# Side-chain replacements in a minibinder against pyridoxamine 5'-phosphate oxidase

The target is pyridoxamine 5'-phosphate oxidase from Thermogemmatispora.

Target sequence: MSQRDMRAALQRRSEIEITVKGRSSGRAYTYPVWFILEGEALYLLPVRGTETGWYKNLRQAPTLQVRAGQQTFATDVRLIEDQDRVAAITERFREKYGARQIQAYYPLINVAVEVPLSGQPG

Starting binder: MEELEERFEEYMKEYVKERGLSHVTPEDVRRYVKSFFEYLKKNGIKPKFEELHVLFYQYLASKGIDLDEQ

Here is the predicted structure of the unmutated complex.
Amino acid sequence: MSQRDMRAALQRRSEIEITVKGRSSGRAYTYPVWFILEGEALYLLPVRGTETGWYKNLRQAPTLQVRAGQQTFATDVRLIEDQDRVAAITERFREKYGARQIQAYYPLINVAVEVPLSGQPG
Amino acid sequence: MEELEERFEEYMKEYVKERGLSHVTPEDVRRYVKSFFEYLKKNGIKPKFEELHVLFYQYLASKGIDLDEQ
Repeated sequence: MSQRDMRAALQRRSEIEITVKGRSSGRAYTYPVWFILEGEALYLLPVRGTETGWYKNLRQAPTLQVRAGQQTFATDVRLIEDQDRVAAITERFREKYGARQIQAYYPLINVAVEVPLSGQPG
Repeated sequence: MEELEERFEEYMKEYVKERGLSHVTPEDVRRYVKSFFEYLKKNGIKPKFEELHVLFYQYLASKGIDLDEQ
């Protein structure tokens, strides 16, 4: 699975699935999420910011698997708490999904997640 | 919208069963889906069926509800 194939799949999609490890249970939990593709990384916005369940799980174990159609990979992620960066990422979400929908679904935006595309295929 | 809601409710009941989310009852699904469609209407969001799954998860997350992790 090449990074080029994954990038192509992501460019055509509005949503992906992420899988994280539960912080108490150790079980895998899978969520459909929105994302943006910027440079060599995906960016995620947790819907309730730092209060979002899967974000809390990433805080304990900052790795996740991404599935985009038939393409998968797993990687370590970076948690973005710099508010200027969070604001910039949020603007990219507004451009992709529409400001009205971001307003409707995101009651708290105080963190983002950076998912490098150089991760290992899952 | 009412036909779309019924179709999505049935979809989510099957999804919950297939994923083994035994803590989520059919009545939970019905209640959450109803609340979700009321929210879509209030906010003027008119999605296609294919978009409902991710939007539903985002809606529930916005209310602090996580179907997958108990």

All structures and binding changes here are computed predictions, not measurements.

## E to K at position 50, L to R at position 55

With these replacements in helix 3, the mutant ranks far higher than the start and becomes the baseline. Like the leucine, binder R55 lies against target W34 and Y105, but its polar tip adds hydrogen bonds to target Q101 and Y105. Either residue at position 50 only grazes target E15. The arginine is thus the likelier cause, though the pair does not isolate it.

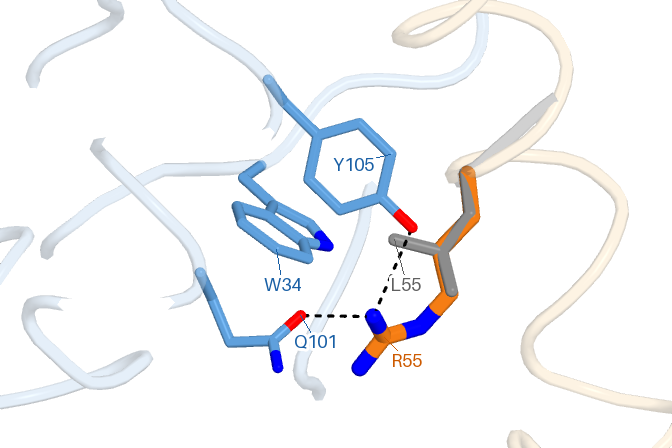
L to R at position 55, with the old side chain gray, the new one orange, and target W34, Q101 and Y105 blue. The close-ups each come from a single predicted structure, whose polar contacts are dashed; a bond that most other predictions lack is treated as absent in the text.

## R to D at position 55

Aspartate leaves predicted binding about the same, so the baseline keeps R55. Binder D55 gives up target W34 and Q101 but still hydrogen-bonds to Y105, suggesting that this bond matters more than positive charge.

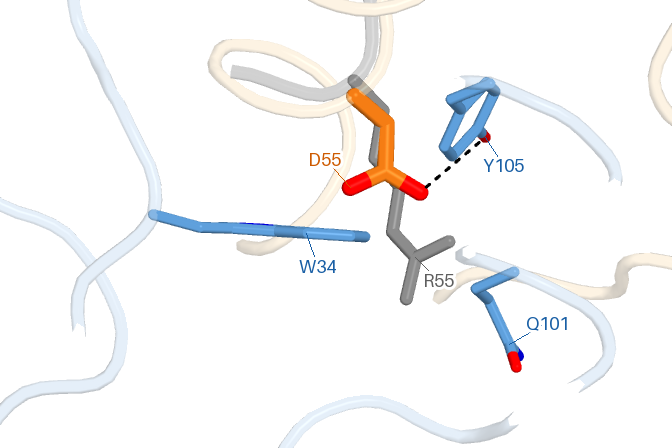
R to D at position 55, beside target W34, Q101 and Y105.

## R to E at position 19

This replacement in helix 1 is strongly disfavored by the calculation. Binder R19 hydrogen-bonds to target T30, whereas the shorter, acidic glutamate makes no lasting contact. Binder D68 also loses its bond to the T30 backbone, so the cost may extend beyond one side chain.

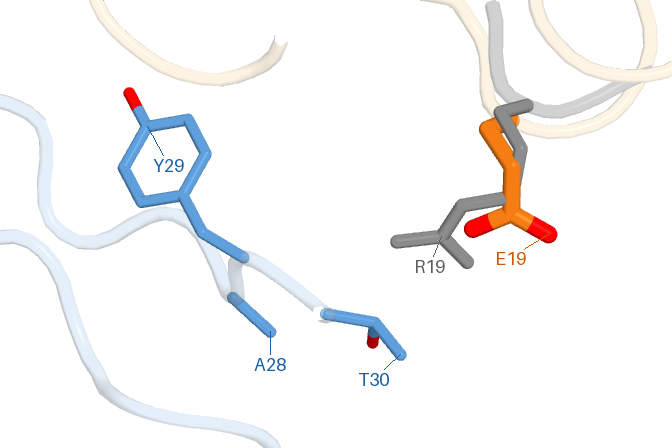
R to E at position 19, near target A28, Y29 and T30.

## Y to S at position 57, S to T at position 62

The double mutant ranks far lower. In the baseline, binder Y57 rests against target Y31 and P32, while S62 meets target P107 and makes a backbone hydrogen bond with R48. The mutant cannot be placed reliably, so its contacts are unknown. Losing the broad aromatic ring is a plausible cause.

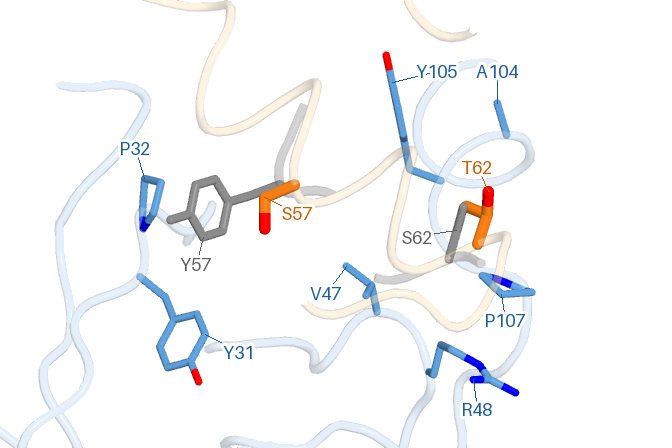
Y to S at position 57 and S to T at position 62, with target Y31, P32, R48 and P107.

## Y to L at position 57, E to Q at position 69

Predicted binding is far weaker for this pair, again without a trustworthy bound structure. Leucine keeps position 57 hydrophobic but lacks a flat ring. Glutamine removes the charge of binder E69, a loop residue that touches target Y29 and hydrogen-bonds to target N57. Either change could contribute.

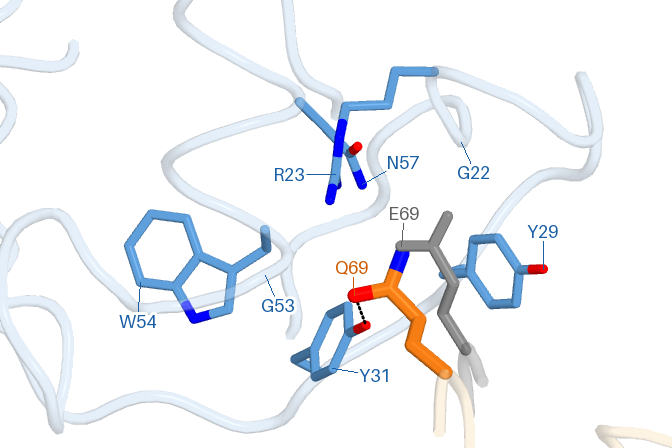
E to Q at position 69, near target R23, Y29 and N57.

## Y to F at position 59, S to M at position 62

This mutant ranks about level with the baseline and is not kept. Binder position 59 only brushes target Y105, with or without its hydroxyl. M62 retains the serine's contacts and reaches target Y105 too, but the extra contact brings no evident benefit.

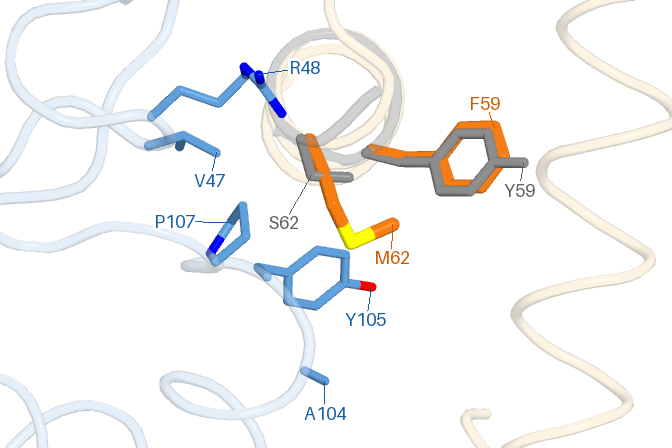
Y to F at position 59 and S to M at position 62, with target R48, Y105 and P107.

## E to R at position 6, D to E at position 68

The calculation favors this pair, and both replacements join the baseline. Position 6, in helix 1, has no persistent target contact before or after. In the binder's tail, the longer E68 lies along target Y29, T30 and Y31 but lacks the aspartate's bond to the T30 backbone. Elsewhere, binder Y39 and Y59 settle against target A104 and Y105, respectively. Closer packing may help, but neither replacement can be credited alone.

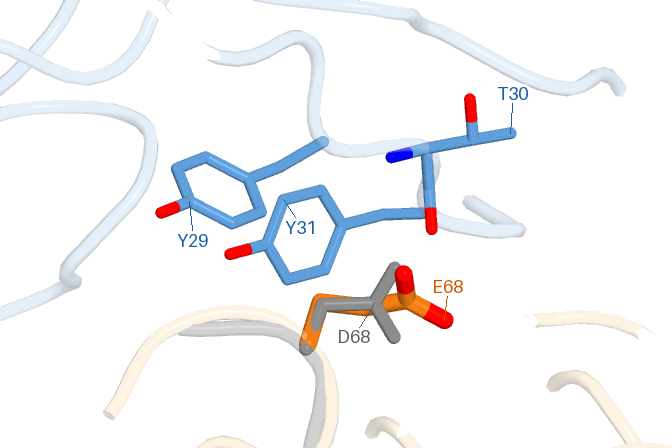
D to E at position 68, alongside target Y29, T30 and Y31.

## V to N at position 54

Asparagine here makes predicted binding much weaker. Binder V54, in helix 3, nestles among target E15, P32, V33 and W34; N54 keeps only E15 and P32. Binder Y39 also loses target A104, and R55 loses target W34. A polar amide appears poorly suited to this largely nonpolar spot.

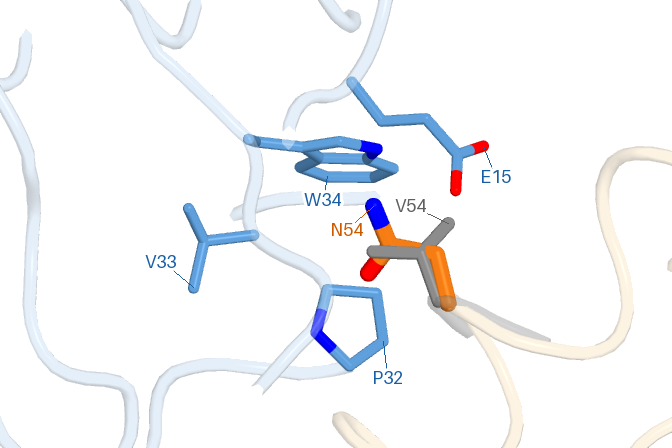
V to N at position 54, among target E15, P32, V33 and W34.

## R to F at position 55

The phenylalanine mutant ranks far lower. Its ring still touches target W34 and Y105 but cannot supply the hydrogen bonds to Q101 and Y105. Together with the tolerated aspartate, this suggests that nonpolar contact alone is insufficient here.

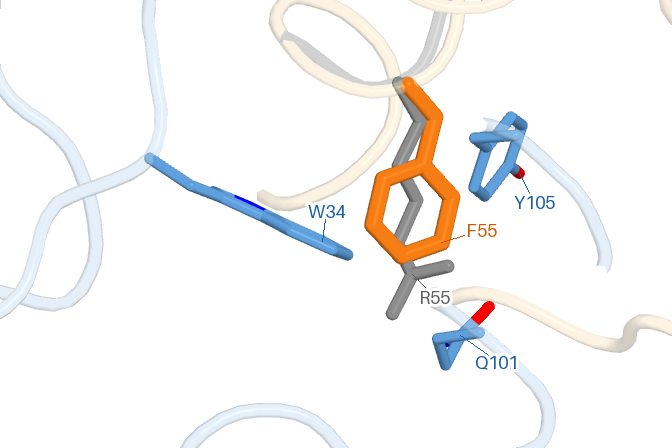
R to F at position 55, beside target W34, Q101 and Y105.

## Y to T at position 57, D to V at position 66

These replacements are strongly disfavored, and no dependable binding arrangement emerges. In the baseline, both binder Y57 and loop residue D66 touch target Y31, with D66 adding a hydrogen bond that a valine side chain could not make. Each mutant lacking Y57 fares similarly, which implicates the ring, although each carries a second change.

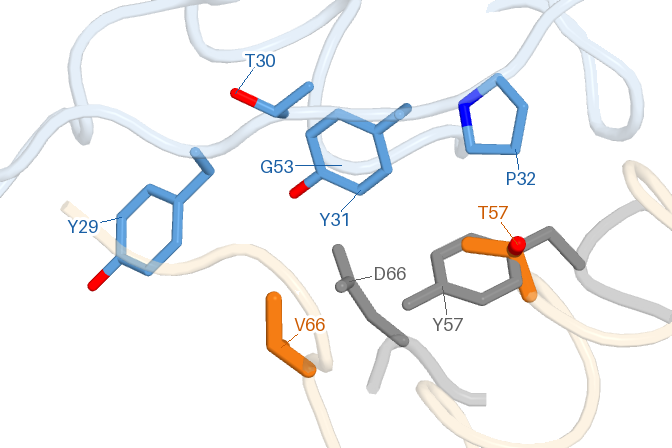
Y to T at position 57 and D to V at position 66, around target Y31 and P32.

## S to W at position 62

With tryptophan, predicted binding is weaker. Binder W62 keeps the contacts with target R48 and P107 and adds Y105, while binder Y39 and Y59 lose their packing against target A104 and Y105. Since methionine is tolerated in an earlier pair, the trouble may be rigid bulk that unsettles neighbors.

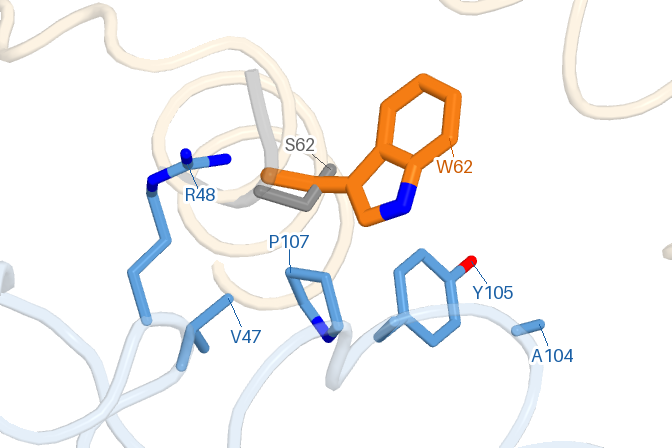
S to W at position 62, near target R48, Y105 and P107.

## Y to F at position 39

This replacement in helix 2 ranks higher and enters the baseline. Removing the hydroxyl sacrifices a hydrogen bond to the backbone of target A104, but the ring now rests against both A104 and Y105. Binder Q58 also gains a bond to the backbone of target W34. A better-seated ring and the new bond seem to outweigh the loss.

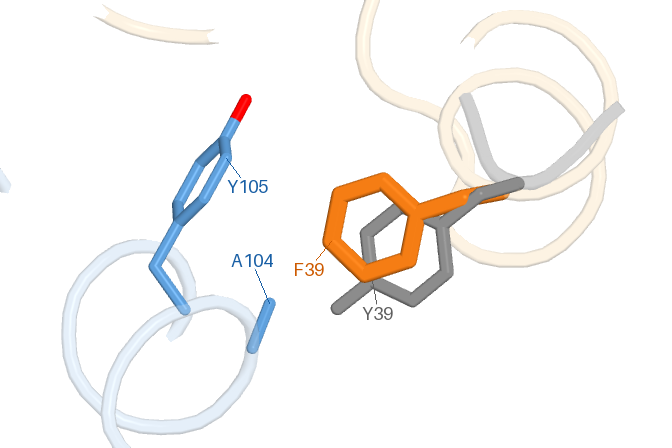
Y to F at position 39, beside target A104 and Y105.

## R to P at position 55, Q to L at position 58

The calculation disfavors this mutant. Binder P55 still meets target W34 and Y105, and L58 extends its contacts from target W34 and V47 to Y105 and Y106. However, both positions lose their hydrogen bonds, and the added nonpolar contact apparently does not compensate. Proline may also strain helix 3.

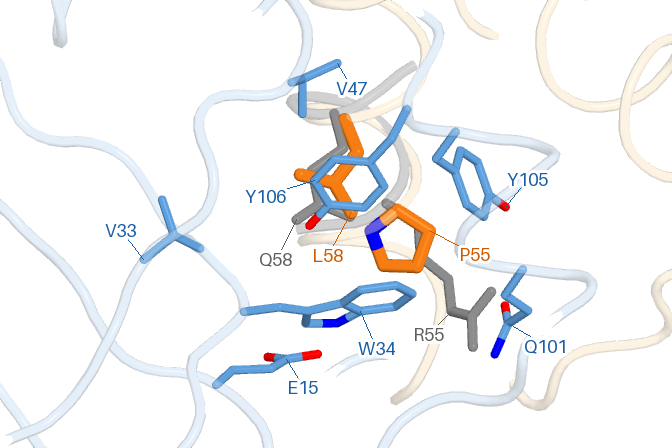
R to P at position 55 and Q to L at position 58, with target W34, V47, Q101, Y105 and Y106.

## F to Y at position 39, R to K at position 55

Together these replacements rank far lower. Binder Y39 regains its bond to target A104, while Q58 loses its bond to target W34, reversing a favored change. K55 preserves the positive charge and the bond to target Q101, but not the bond to Y105, which probably adds to the cost.

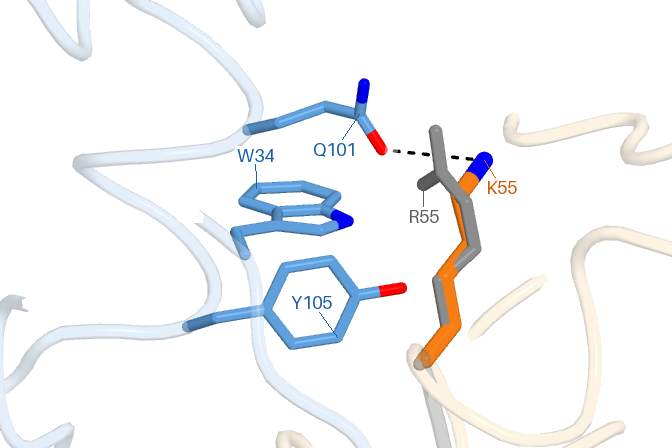
R to K at position 55, beside target W34, Q101 and Y105.

## H to L at position 53, R to W at position 55

Predicted binding weakens sharply. Binder position 53 hardly reaches target P32 in either form. W55 touches target W34 and Q101 but makes no hydrogen bonds to the target and leaves Y105. Binder I45 also loses Y105, and Q58 trades target W34 for a bond to Y106. The bulky indole plausibly disrupts this whole patch.

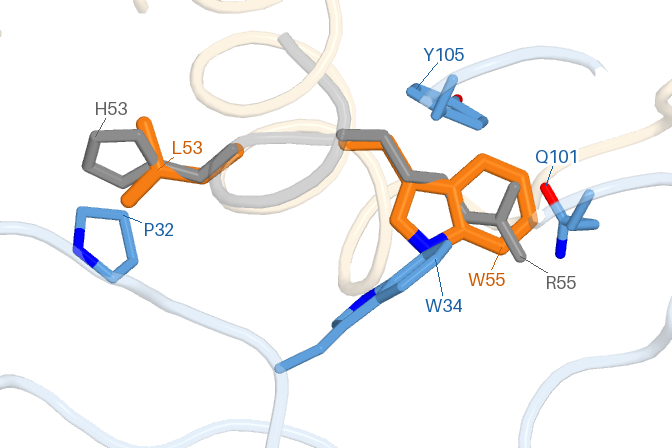
H to L at position 53 and R to W at position 55, with target P32, W34, Q101 and Y105.

## V to K at position 54, Q to M at position 58

This pair is heavily disfavored by the calculation. Like asparagine, binder K54 loses target V33 and W34. Like leucine, M58 reaches target Y105 and Y106 but forfeits the bond to the W34 backbone. Binder R55 also loses its bond to target Y105, and Y57 parts from target Y31, so several losses may combine.

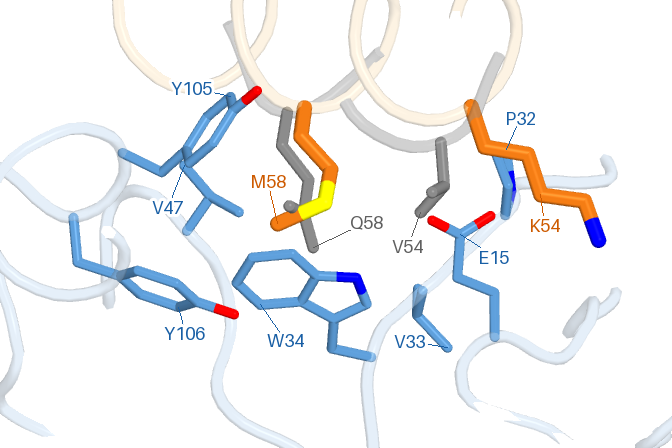
V to K at position 54 and Q to M at position 58, with target P32, V33, W34, V47 and Y105.

## The overall best design and what the target wants

The highest-ranked design carries R6, F39, K50, R55 and E68. Its predicted binding is far stronger than the start's, and its interface is modelled with confidence.

Final binder: MEELERRFEEYMKEYVKERGLSHVTPEDVRRYVKSFFEFLKKNGIKPKFKELHVRFYQYLASKGIDLEEQ

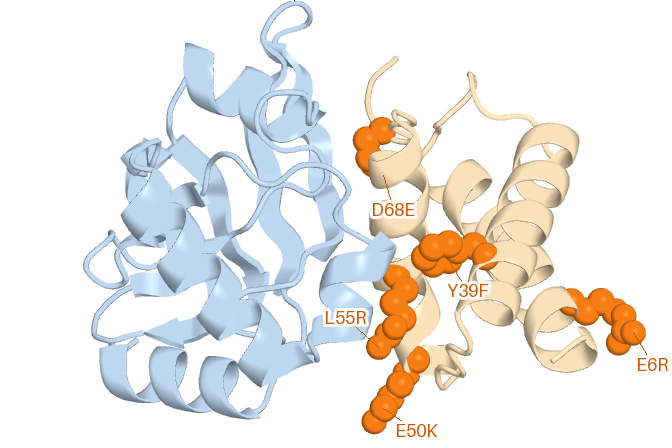
The final complex, with the target pale blue, the binder pale orange, and side chains that differ from the start as orange spheres.

The predictions favor an interface built on binder helix 3. Position 54 suits a compact hydrophobic residue against target V33 and W34. Position 55 suits a side chain that hydrogen-bonds to target Y105, as arginine and aspartate do. Paired replacements suggest, less firmly, keeping tyrosine at 57 against target Y31 and P32, and glutamine at 58 for the W34 backbone. Outside that helix, the calculation prefers phenylalanine to tyrosine at 39 and arginine to glutamate at 19.

The changes to avoid, by these predictions, are polar or charged residues at 54, replacements at 55 that lose the bond to target Y105, removal of the ring at 57, and a large rigid side chain at 62.